# Minibinder changes against a Clostridiales CYTH domain-containing protein

Target, the CYTH domain-containing protein from Clostridiales bacterium: MKKRIEIEAKFELLNVKELLKILEELEKDNNAKLVEENEIQKDTYFTPNDRNFLDKRPVAEWLRTREEKEKYSITYKNWAKEDGENAKFKCREVETNVDDIDAIREIFDVLKVRELVVVEKTRTSYLYKDIIISIDIVEKLRKFCRIRI

Starting binder: RLFLRLRIIDGRPRLTFVGGDAEIAVDGVPVLKRKDWKAFVKQLRKYLEEVEDPEVRRRIRDLIRLVRRLFQ

Co-folded model of the target and the binder:
Amino acid sequence: MKKRIEIEAKFELLNVKELLKILEELEKDNNAKLVEENEIQKDTYFTPNDRNFLDKRPVAEWLRTREEKEKYSITYKNWAKEDGENAKFKCREVETNVDDIDAIREIFDVLKVRELVVVEKTRTSYLYKDIIISIDIVEKLRKFCRIRI
Amino acid sequence: RLFLRLRIIDGRPRLTFVGGDAEIAVDGVPVLKRKDWKAFVKQLRKYLEEVEDPEVRRRIRDLIRLVRRLFQ
Repeated sequence: MKKRIEIEAKFELLNVKELLKILEELEKDNNAKLVEENEIQKDTYFTPNDRNFLDKRPVAEWLRTREEKEKYSITYKNWAKEDGENAKFKCREVETNVDDIDAIREIFDVLKVRELVVVEKTRTSYLYKDIIISIDIVEKLRKFCRIRI
Repeated sequence: RLFLRLRIIDGRPRLTFVGGDAEIAVDGVPVLKRKDWKAFVKQLRKYLEEVEDPEVRRRIRDLIRLVRRLFQ
């Protein structure tokens, strides 16, 4: 069954005070349950051969593969609305699990789909009052040079 | 840099704190200005009007309270 994202937002925190506030509440409440600890996610982002998704600013389209604990997936996102402006809270998203990530890579190689960046992060998650609270630390960020033929 | 990502997936809220160079690491979700938190709460209240499941409604109300505490 495909997961459905109903609403999504991201904010930059200018200091750690807000993070510490959340962590303090987790520590004080016996209802916080650790559900995931130091799980590694490796995301590789791609662009089609005939265009570079990064040329639009702000970027609207994203294509990635994700490798995590014995689970692989491929995801396409598009934040652009019909008028060309990016939406703030919801995007068009298409995602599926895949059994063989190497097969996906070979398909991309044949189609000349290009790698843009690899992001590797470690995730720890808690279930707190039926809300999932996760802490992600980005461990590695590698960018690939664009090459025109 | 430190980011807070908020998602509702199948009626369950998820808050993710992301450290490091996180711009791309959060699935390309647009980075909103801090002042836009009120618009996000408005979207949550609009979603709440569409939801009938009492458990989902409770989770969304809890998320709204948490967002207000974090940004007020």

All structures and binding outcomes here were predicted by computer, and none was measured in an experiment.

## Design 1: leucine 4 to glycine, arginine 14 to glutamine, leucine 15 to asparagine, leucine 32 to proline

Grafting these changes onto the baseline, initially the starting binder, greatly loosened its predicted grip. No reliable pose emerged. Binder Leu4 and Leu15, in the first and second strands, had made backbone hydrogen bonds to target Phe11 and to Ile132 and Ser134, respectively. Binder Arg14 had also bonded to Ser134, and loop residue Leu32 to target Lys10. Glycine and asparagine favor strands less than leucine does, and proline lacks a backbone NH, so several pairings may have suffered together.

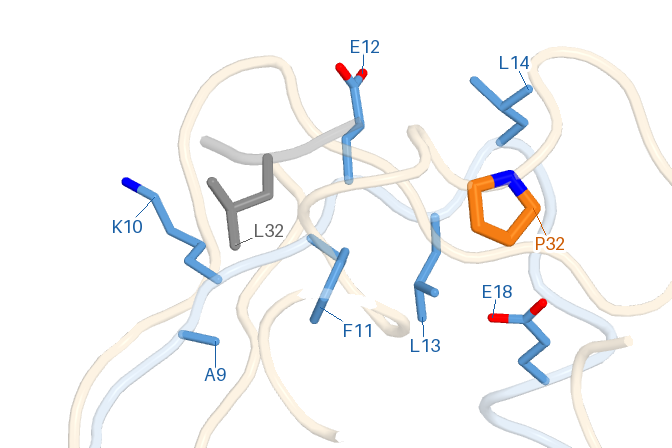
Leucine 32 to proline, overlaid on the earlier pose near target Lys10 and Phe11, with the old side chain gray, the new one orange and target residues blue. Here and below, any dashes link polar atoms that lie close in one sampled model; only those that persist from model to model count as bonds in the text.

## Design 2: threonine 16 to glycine, phenylalanine 71 to asparagine

Checked in silico, the pair looked like a large downgrade. Binder Thr16, in the second strand, had rested against target Ser134 and Asp136, and Phe71, in the second helix, against target Phe11. The binder shifted and neither replacement kept those contacts. Losing a strand-favoring residue, an aromatic contact or both could explain the decline.

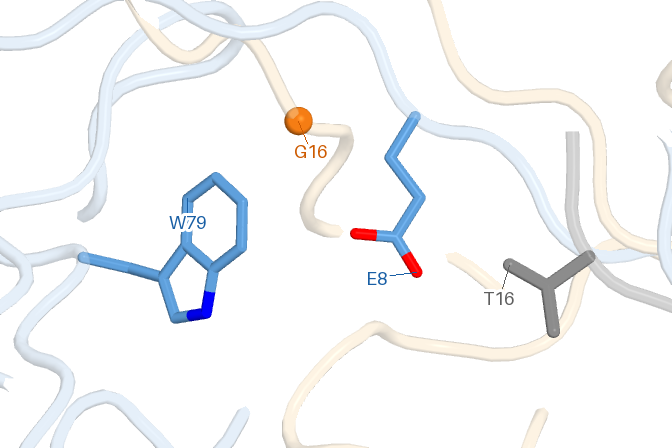
Threonine 16 to glycine, with the old binder overlaid on the new pose, near target Glu8 and Trp79.

## Design 3: proline 13 to methionine, phenylalanine 17 to histidine

Predicted engagement of the target by this variant waned. Binder Phe17, in the second strand, had nestled among target Leu13, Leu19, Ile22 and Ile133, while Pro13 lay against target Ile131. In the shifted pose, His17 had no lasting contact and Met13 met target Arg4 instead. Histidine is smaller and more polar than phenylalanine, and probably suited that hydrophobic patch poorly.

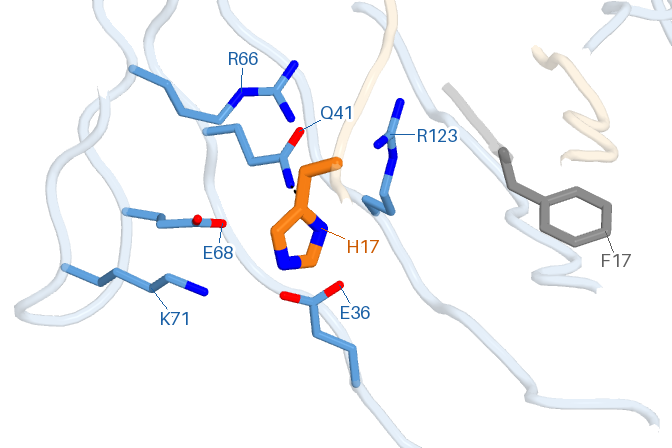
Phenylalanine 17 to histidine, with the old binder overlaid on the new pose, near target Glu36, Arg66 and Arg123.

## Design 4: leucine 6 to tryptophan, phenylalanine 17 to serine

Introducing Trp6 and Ser17 sharply lowered the binder's predicted affinity. Binder Leu6 had paired with the backbone of target Ala9 and touched Phe11. Neither new residue held a contact, and the binder moved, losing first-strand bonds to target Phe11 and Leu13. Tryptophan may have been too bulky, while serine could hardly cover the patch that Phe17 had occupied.

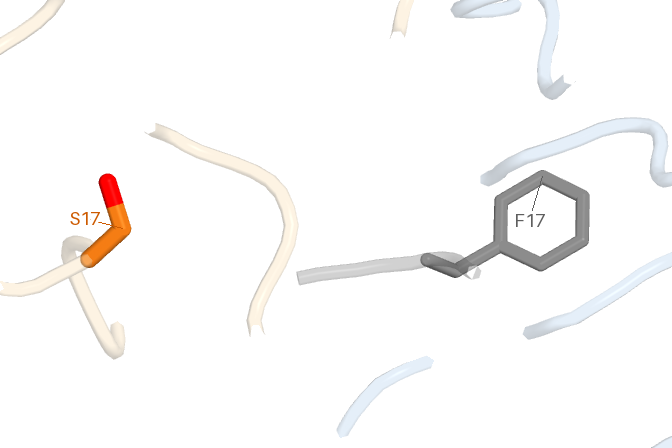
Phenylalanine 17 to serine, with the old binder overlaid on the new pose and no target residue near enough to draw.

## Design 5: phenylalanine 3 to leucine, leucine 66 to methionine

The binder received Leu3 and Met66, and the computed outcome for binding was a decline. Binder Phe3, in the first strand, had lain across target Lys10 and Glu12, and Leu66, in the second helix, against target Ile22. After a shift in pose, Leu3 only grazed target Lys88 and Met66 met target Tyr128. A flat ring may cover the long Lys10 and Glu12 side chains better than leucine can.

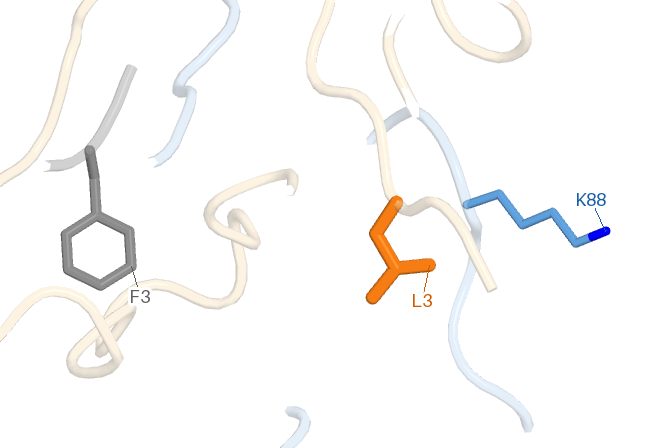
Phenylalanine 3 to leucine, with the old binder overlaid on the new pose, near target Lys88.

## Design 6: arginine 58 to tyrosine, leucine 66 to lysine

With Tyr58 and Lys66 in the second helix, the binder's modelled hold was much looser. The complex could not be placed reliably. Tyrosine could not reproduce the salt bridge from binder Arg58 to target Asp130, and lysine put a charge where Leu66 had met hydrophobic target Ile22. Either could have been costly.

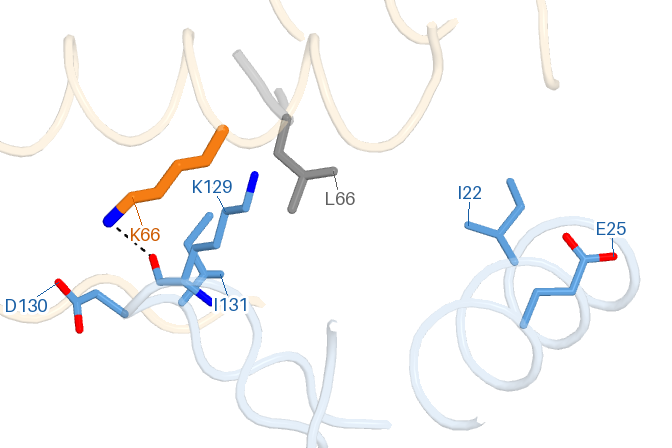
Leucine 66 to lysine, near target Ile22, Glu25 and Ile131.

## Design 7: aspartate 10 to proline, leucine 32 to isoleucine

Grafting Pro10 and Ile32 onto the baseline loosened its predicted grip. Binder Asp10, in the turn between the strands, had hydrogen-bonded to target Arg4 and Glu6, which Pro10 only brushed in the shifted pose. Binder Ile32 kept its links to target Lys10 and Phe11 but lost Lys88 and Phe89. Proline's rigid ring and missing NH plausibly disturbed the turn.

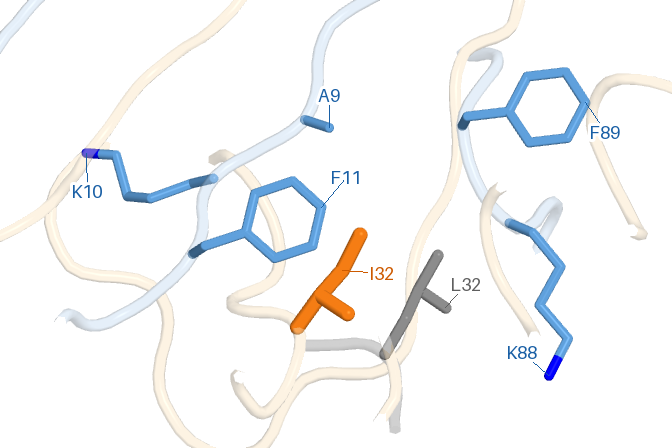
Leucine 32 to isoleucine, near target Lys10, Phe11, Lys88 and Phe89.

## Design 8: phenylalanine 3 to tyrosine, valine 26 to alanine

Checked in silico, this pair looked like an upgrade. Binder Tyr3 kept an aromatic ring against target Lys10 and Glu12, adding a hydroxyl compatible with their polar surroundings. In the binder's long loop, Ala26 gave up valine's contact with Lys10 and made a backbone hydrogen bond to target Tyr45, perhaps because the smaller residue let the loop settle differently. Their separate contributions were unknown, and both entered the baseline.

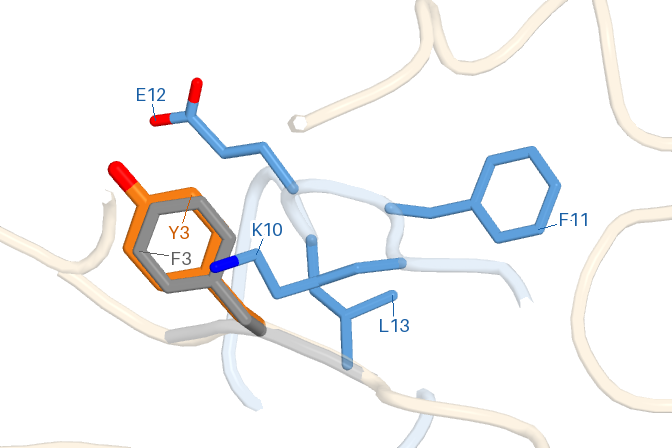
Phenylalanine 3 to tyrosine, near target Lys10 and Glu12.

## Design 9: phenylalanine 17 to tyrosine, tyrosine 47 to isoleucine

Predicted engagement by the Tyr17 and Ile47 variant waned sharply. The binder shifted, taking position 17 away from the target's hydrophobic patch. Binder Ile47, in the first helix, only skimmed target Ile7, where tyrosine had reached Glu6 and Ile7. Burying the Tyr17 hydroxyl among nonpolar residues may have been unfavorable, although the shorter residue at 47 could also have contributed.

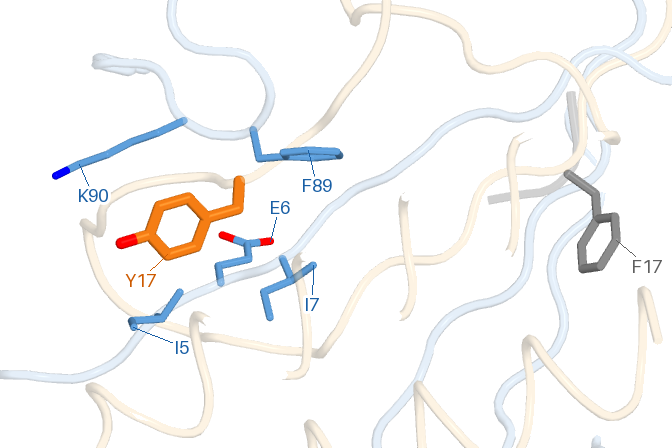
Phenylalanine 17 to tyrosine, with the old binder overlaid on the new pose, near target Ile7 and Phe89.

## Design 10: glycine 19 to alanine, leucine 32 to glycine

Introducing Ala19 and Gly32 raised the binder's predicted affinity. Binder Ala19, in the second strand, retained backbone bonds to target Asp136 and Val138. Gly32 kept the backbone bond to target Lys10 while losing leucine's contacts with Phe11, Lys88 and Phe89. Elsewhere, binder Arg7 gained salt bridges to target Glu8 and Glu93. Alanine may have steadied the strand and glycine relaxed the loop, but the contacts did not settle this. Both changes joined the baseline.

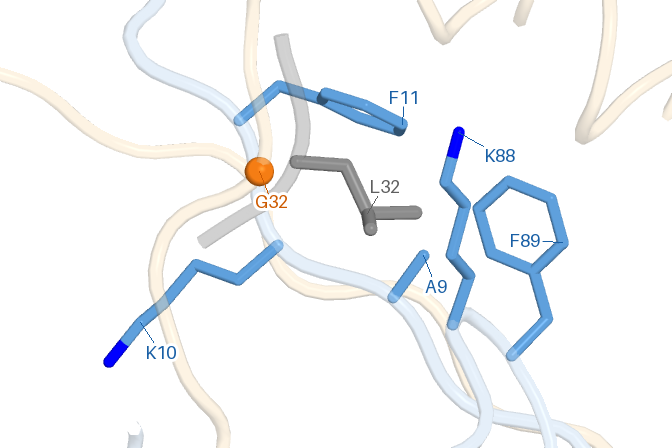
Leucine 32 to glycine, near target Lys10, Phe11, Lys88 and Phe89.

## Design 11: aspartate 10 to glutamate, valine 18 to threonine, proline 30 to leucine, arginine 59 to glutamate

These changes were made together, and the computed outcome for binding was a steep decline. Binder Glu10 lost aspartate's salt bridge to target Arg4, while Thr18 stayed against target Asp136. Loop residue Leu30 touched target Pro58, whereas proline had touched Trp79. In the binder's second helix, Glu59 replaced a salt bridge to target Asp130 with a like-charge pairing, one likely source of the loss.

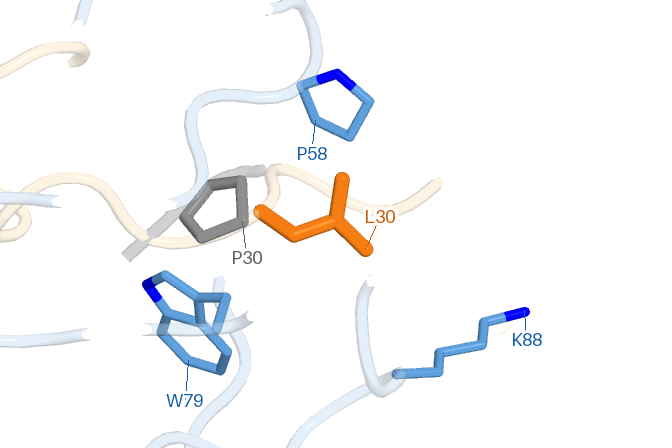
Proline 30 to leucine, near target Pro58, Trp79 and Lys88.

## Design 12: arginine 5 to tyrosine, threonine 16 to asparagine, arginine 34 to isoleucine, arginine 59 to lysine

With this set of changes, the binder's modelled hold was far looser. Binder Tyr5 still touched target Lys10 but lost the salt bridge to Glu8, and Asn16 made only glancing contact with target Ser134 and Asp136. Binder Lys59 preserved the bridge to target Asp130, and Ile34, in the first helix, gained contacts with target Phe11, Glu12 and Leu13. The losses on the strands may have outweighed those gains.

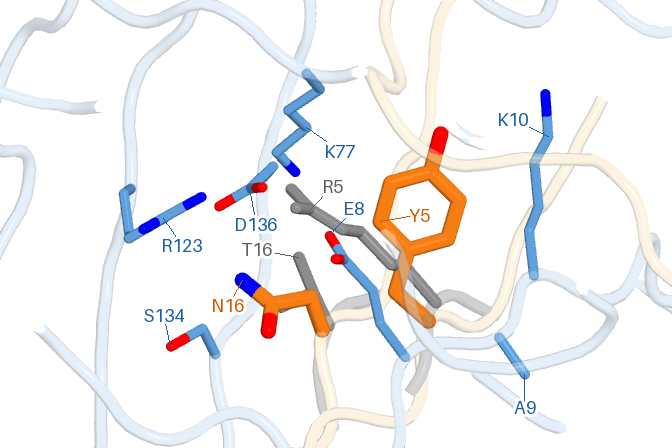
Arginine 5 to tyrosine and threonine 16 to asparagine, near target Glu8, Lys10, Ser134 and Asp136.

## Design 13: aspartate 36 to glutamate, lysine 46 to glutamate

Grafting Glu36 and Glu46 onto the baseline left its predicted grip about the same. Both sat in the binder's first helix. Glu36 preserved the salt bridge to target Lys88, and position 46 had no persistent target contact with either charge, which probably explains the small effect. The pair was not kept.

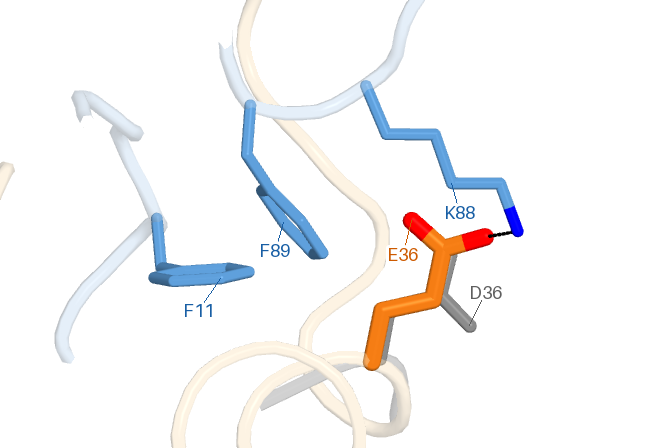
Aspartate 36 to glutamate, near target Phe11, Lys88 and Phe89.

## Design 14: isoleucine 9 to glutamate, aspartate 36 to glutamate, leucine 44 to alanine, aspartate 62 to serine

Checked in silico, this combination looked like an upgrade. At the end of the binder's first strand, Ile9 had only grazed target Arg4, whereas Glu9 formed a salt bridge with Lys3, touched Ile5 and bonded through its backbone to Glu6. An acid plausibly suited this basic end of the target.

Binder Ser62, in the second helix, gained a hydrogen bond to the backbone of target Lys129 and removed a negative charge near Asp130. Binder Glu36 kept its bridge to target Lys88 and also touched Phe11, while Ala44, like leucine, scarcely reached target Ile7. Since Glu36 had brought no gain in design 13, the others probably mattered more. All four entered the baseline.

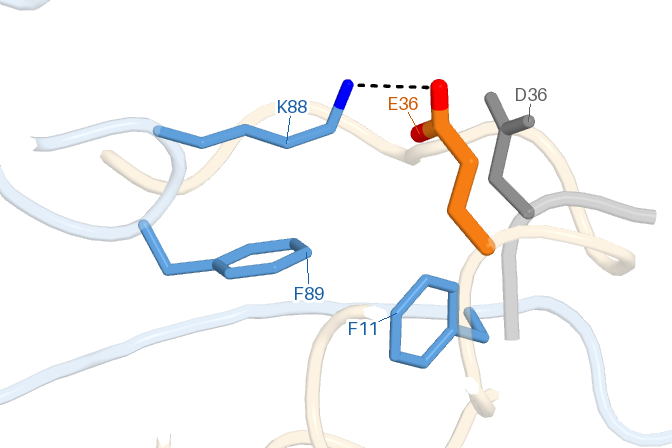
Aspartate 36 to glutamate, beside target Phe11, Lys88 and Phe89.

## Design 15: aspartate 10 to tyrosine, alanine 25 to histidine

Predicted engagement by the Tyr10 and His25 variant fell steeply. No dependable pose was found. Binder Asp10 had tied the turn to target Arg4 and Glu6, and loop residue Ala25 had lightly touched target Val119. Tyrosine removed a compact acidic hydrogen-bond acceptor, and either new ring may have crowded its site.

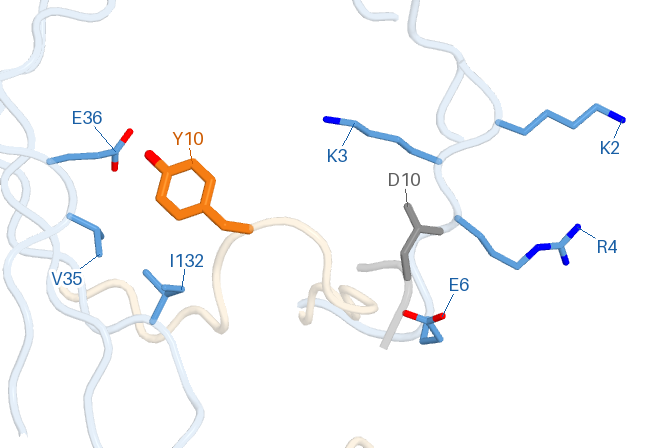
Aspartate 10 to tyrosine, overlaid on the earlier pose near target Lys3, Arg4 and Glu6.

## Design 16: phenylalanine 17 to arginine, tyrosine 47 to lysine

Introducing Arg17 and Lys47 lowered the binder's predicted affinity. Binder Arg17 kept a backbone bond to target Ser134 but lost the one to Asp136 and all of phenylalanine's hydrophobic contacts. Binder Lys47 lost tyrosine's hydrogen bond to target Glu6 and formed no salt bridge in its place. A charged side chain again suggested that the patch around position 17 disfavored polarity.

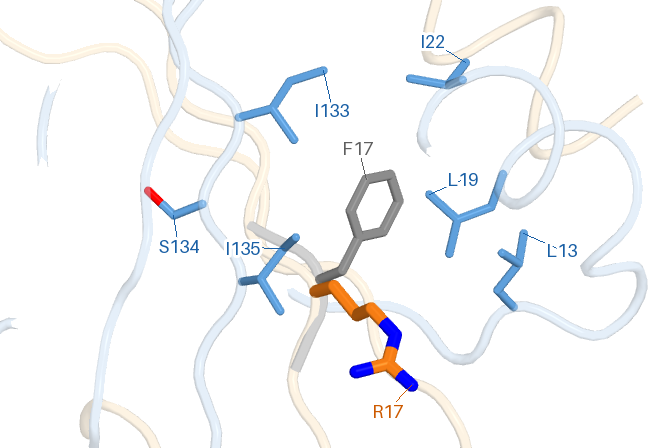
Phenylalanine 17 to arginine, near target Leu13, Leu19, Ile22 and Ile133.

## Design 17: alanine 26 to glycine, arginine 69 to tyrosine

The binder received Gly26 and Tyr69, and the computed outcome for binding was essentially no change. Binder Gly26 kept the backbone bond to target Tyr45 and added one to Lys121. In the second helix, Tyr69 traded salt bridges with target Glu18 and Glu25 for hydrogen bonds and close contact with Lys21 and Glu25. The exchanges apparently balanced, and the baseline stood.

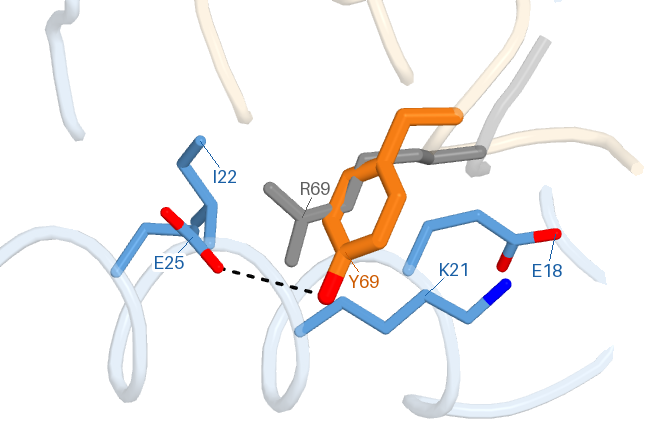
Arginine 69 to tyrosine, near target Glu18, Lys21, Ile22 and Glu25.

## Design 18: valine 29 to phenylalanine, glutamate 36 to isoleucine

With Phe29 and Ile36, the binder's modelled hold was looser. Loop residue Val29 had fitted among target Glu8, Ala9, Lys10 and Trp79, whereas Phe29 kept no stable contact, perhaps because it was too large. Binder Ile36 touched target Phe11 and Phe89 but gave up the salt bridge to Lys88.

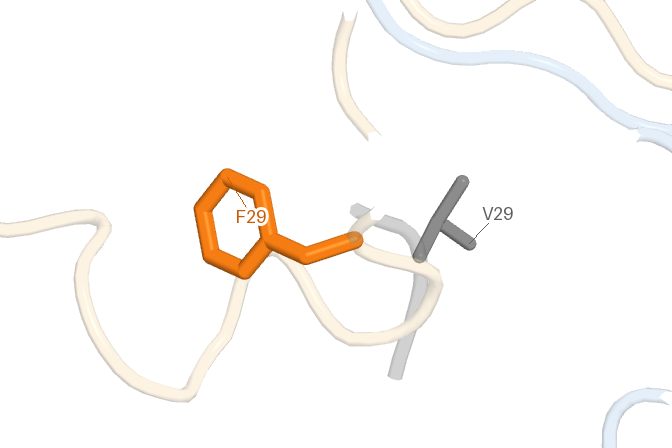
Valine 29 to phenylalanine, with the old binder overlaid on the new pose and no target residue near enough to draw.

## What the predictions favored

Design 14 was the best overall, carrying Tyr3, Glu9, Ala19, Ala26, Gly32, Glu36, Ala44 and Ser62. Its predicted binding was far better than the starting binder's, with a confidently modelled interface.

Final binder: RLYLRLRIEDGRPRLTFVAGDAEIAADGVPVGKRKEWKAFVKQARKYLEEVEDPEVRRRIRSLIRLVRRLFQ

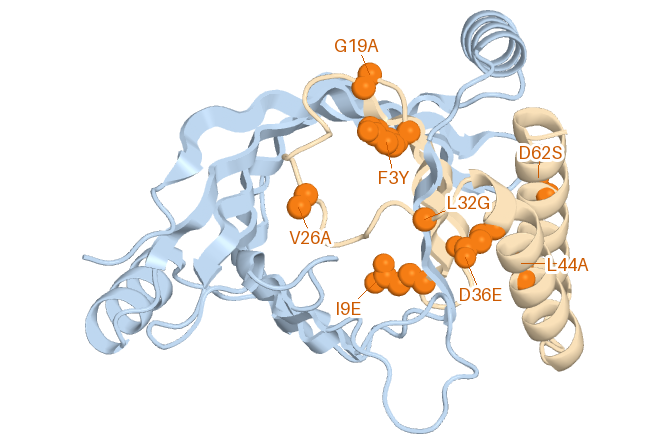
The final complex, with the target pale blue, the binder pale orange and side chains that differ from the start as orange spheres.

The predictions favored a binder whose strands paired with two stretches of target backbone: binder residues 2 to 10 along target Arg4 to Leu13, and residues 13 to 21 along target Ile132 to Val138. Because changes always came in groups, the side-chain preferences were inferences.

The most consistent was binder Phe17 in the target's Leu13, Leu19, Ile22 and Ile133 patch, as every design replacing it fared worse. The models also favored an aromatic residue at binder position 3, strand-friendly Thr16, compact Val29 and nonpolar residues at 6, 66 and 71. Small residues sufficed at 26 and 32, where the backbone made the bonds.

Around these, the favored binder offered acids at 9 and 36 for target Lys3 and Lys88, Asp10 in the turn, Tyr47 for target Glu6, arginines at 5 and 7 for target Glu8, and positive charge at 58 and 59 near target Asp130. The predictions argued against polar groups at binder position 17, glycine or asparagine replacing the strand residues at 4, 15 and 16, proline at 10 or 32, bulky rings at 6, 10 or 29, and negative charge facing target Asp130.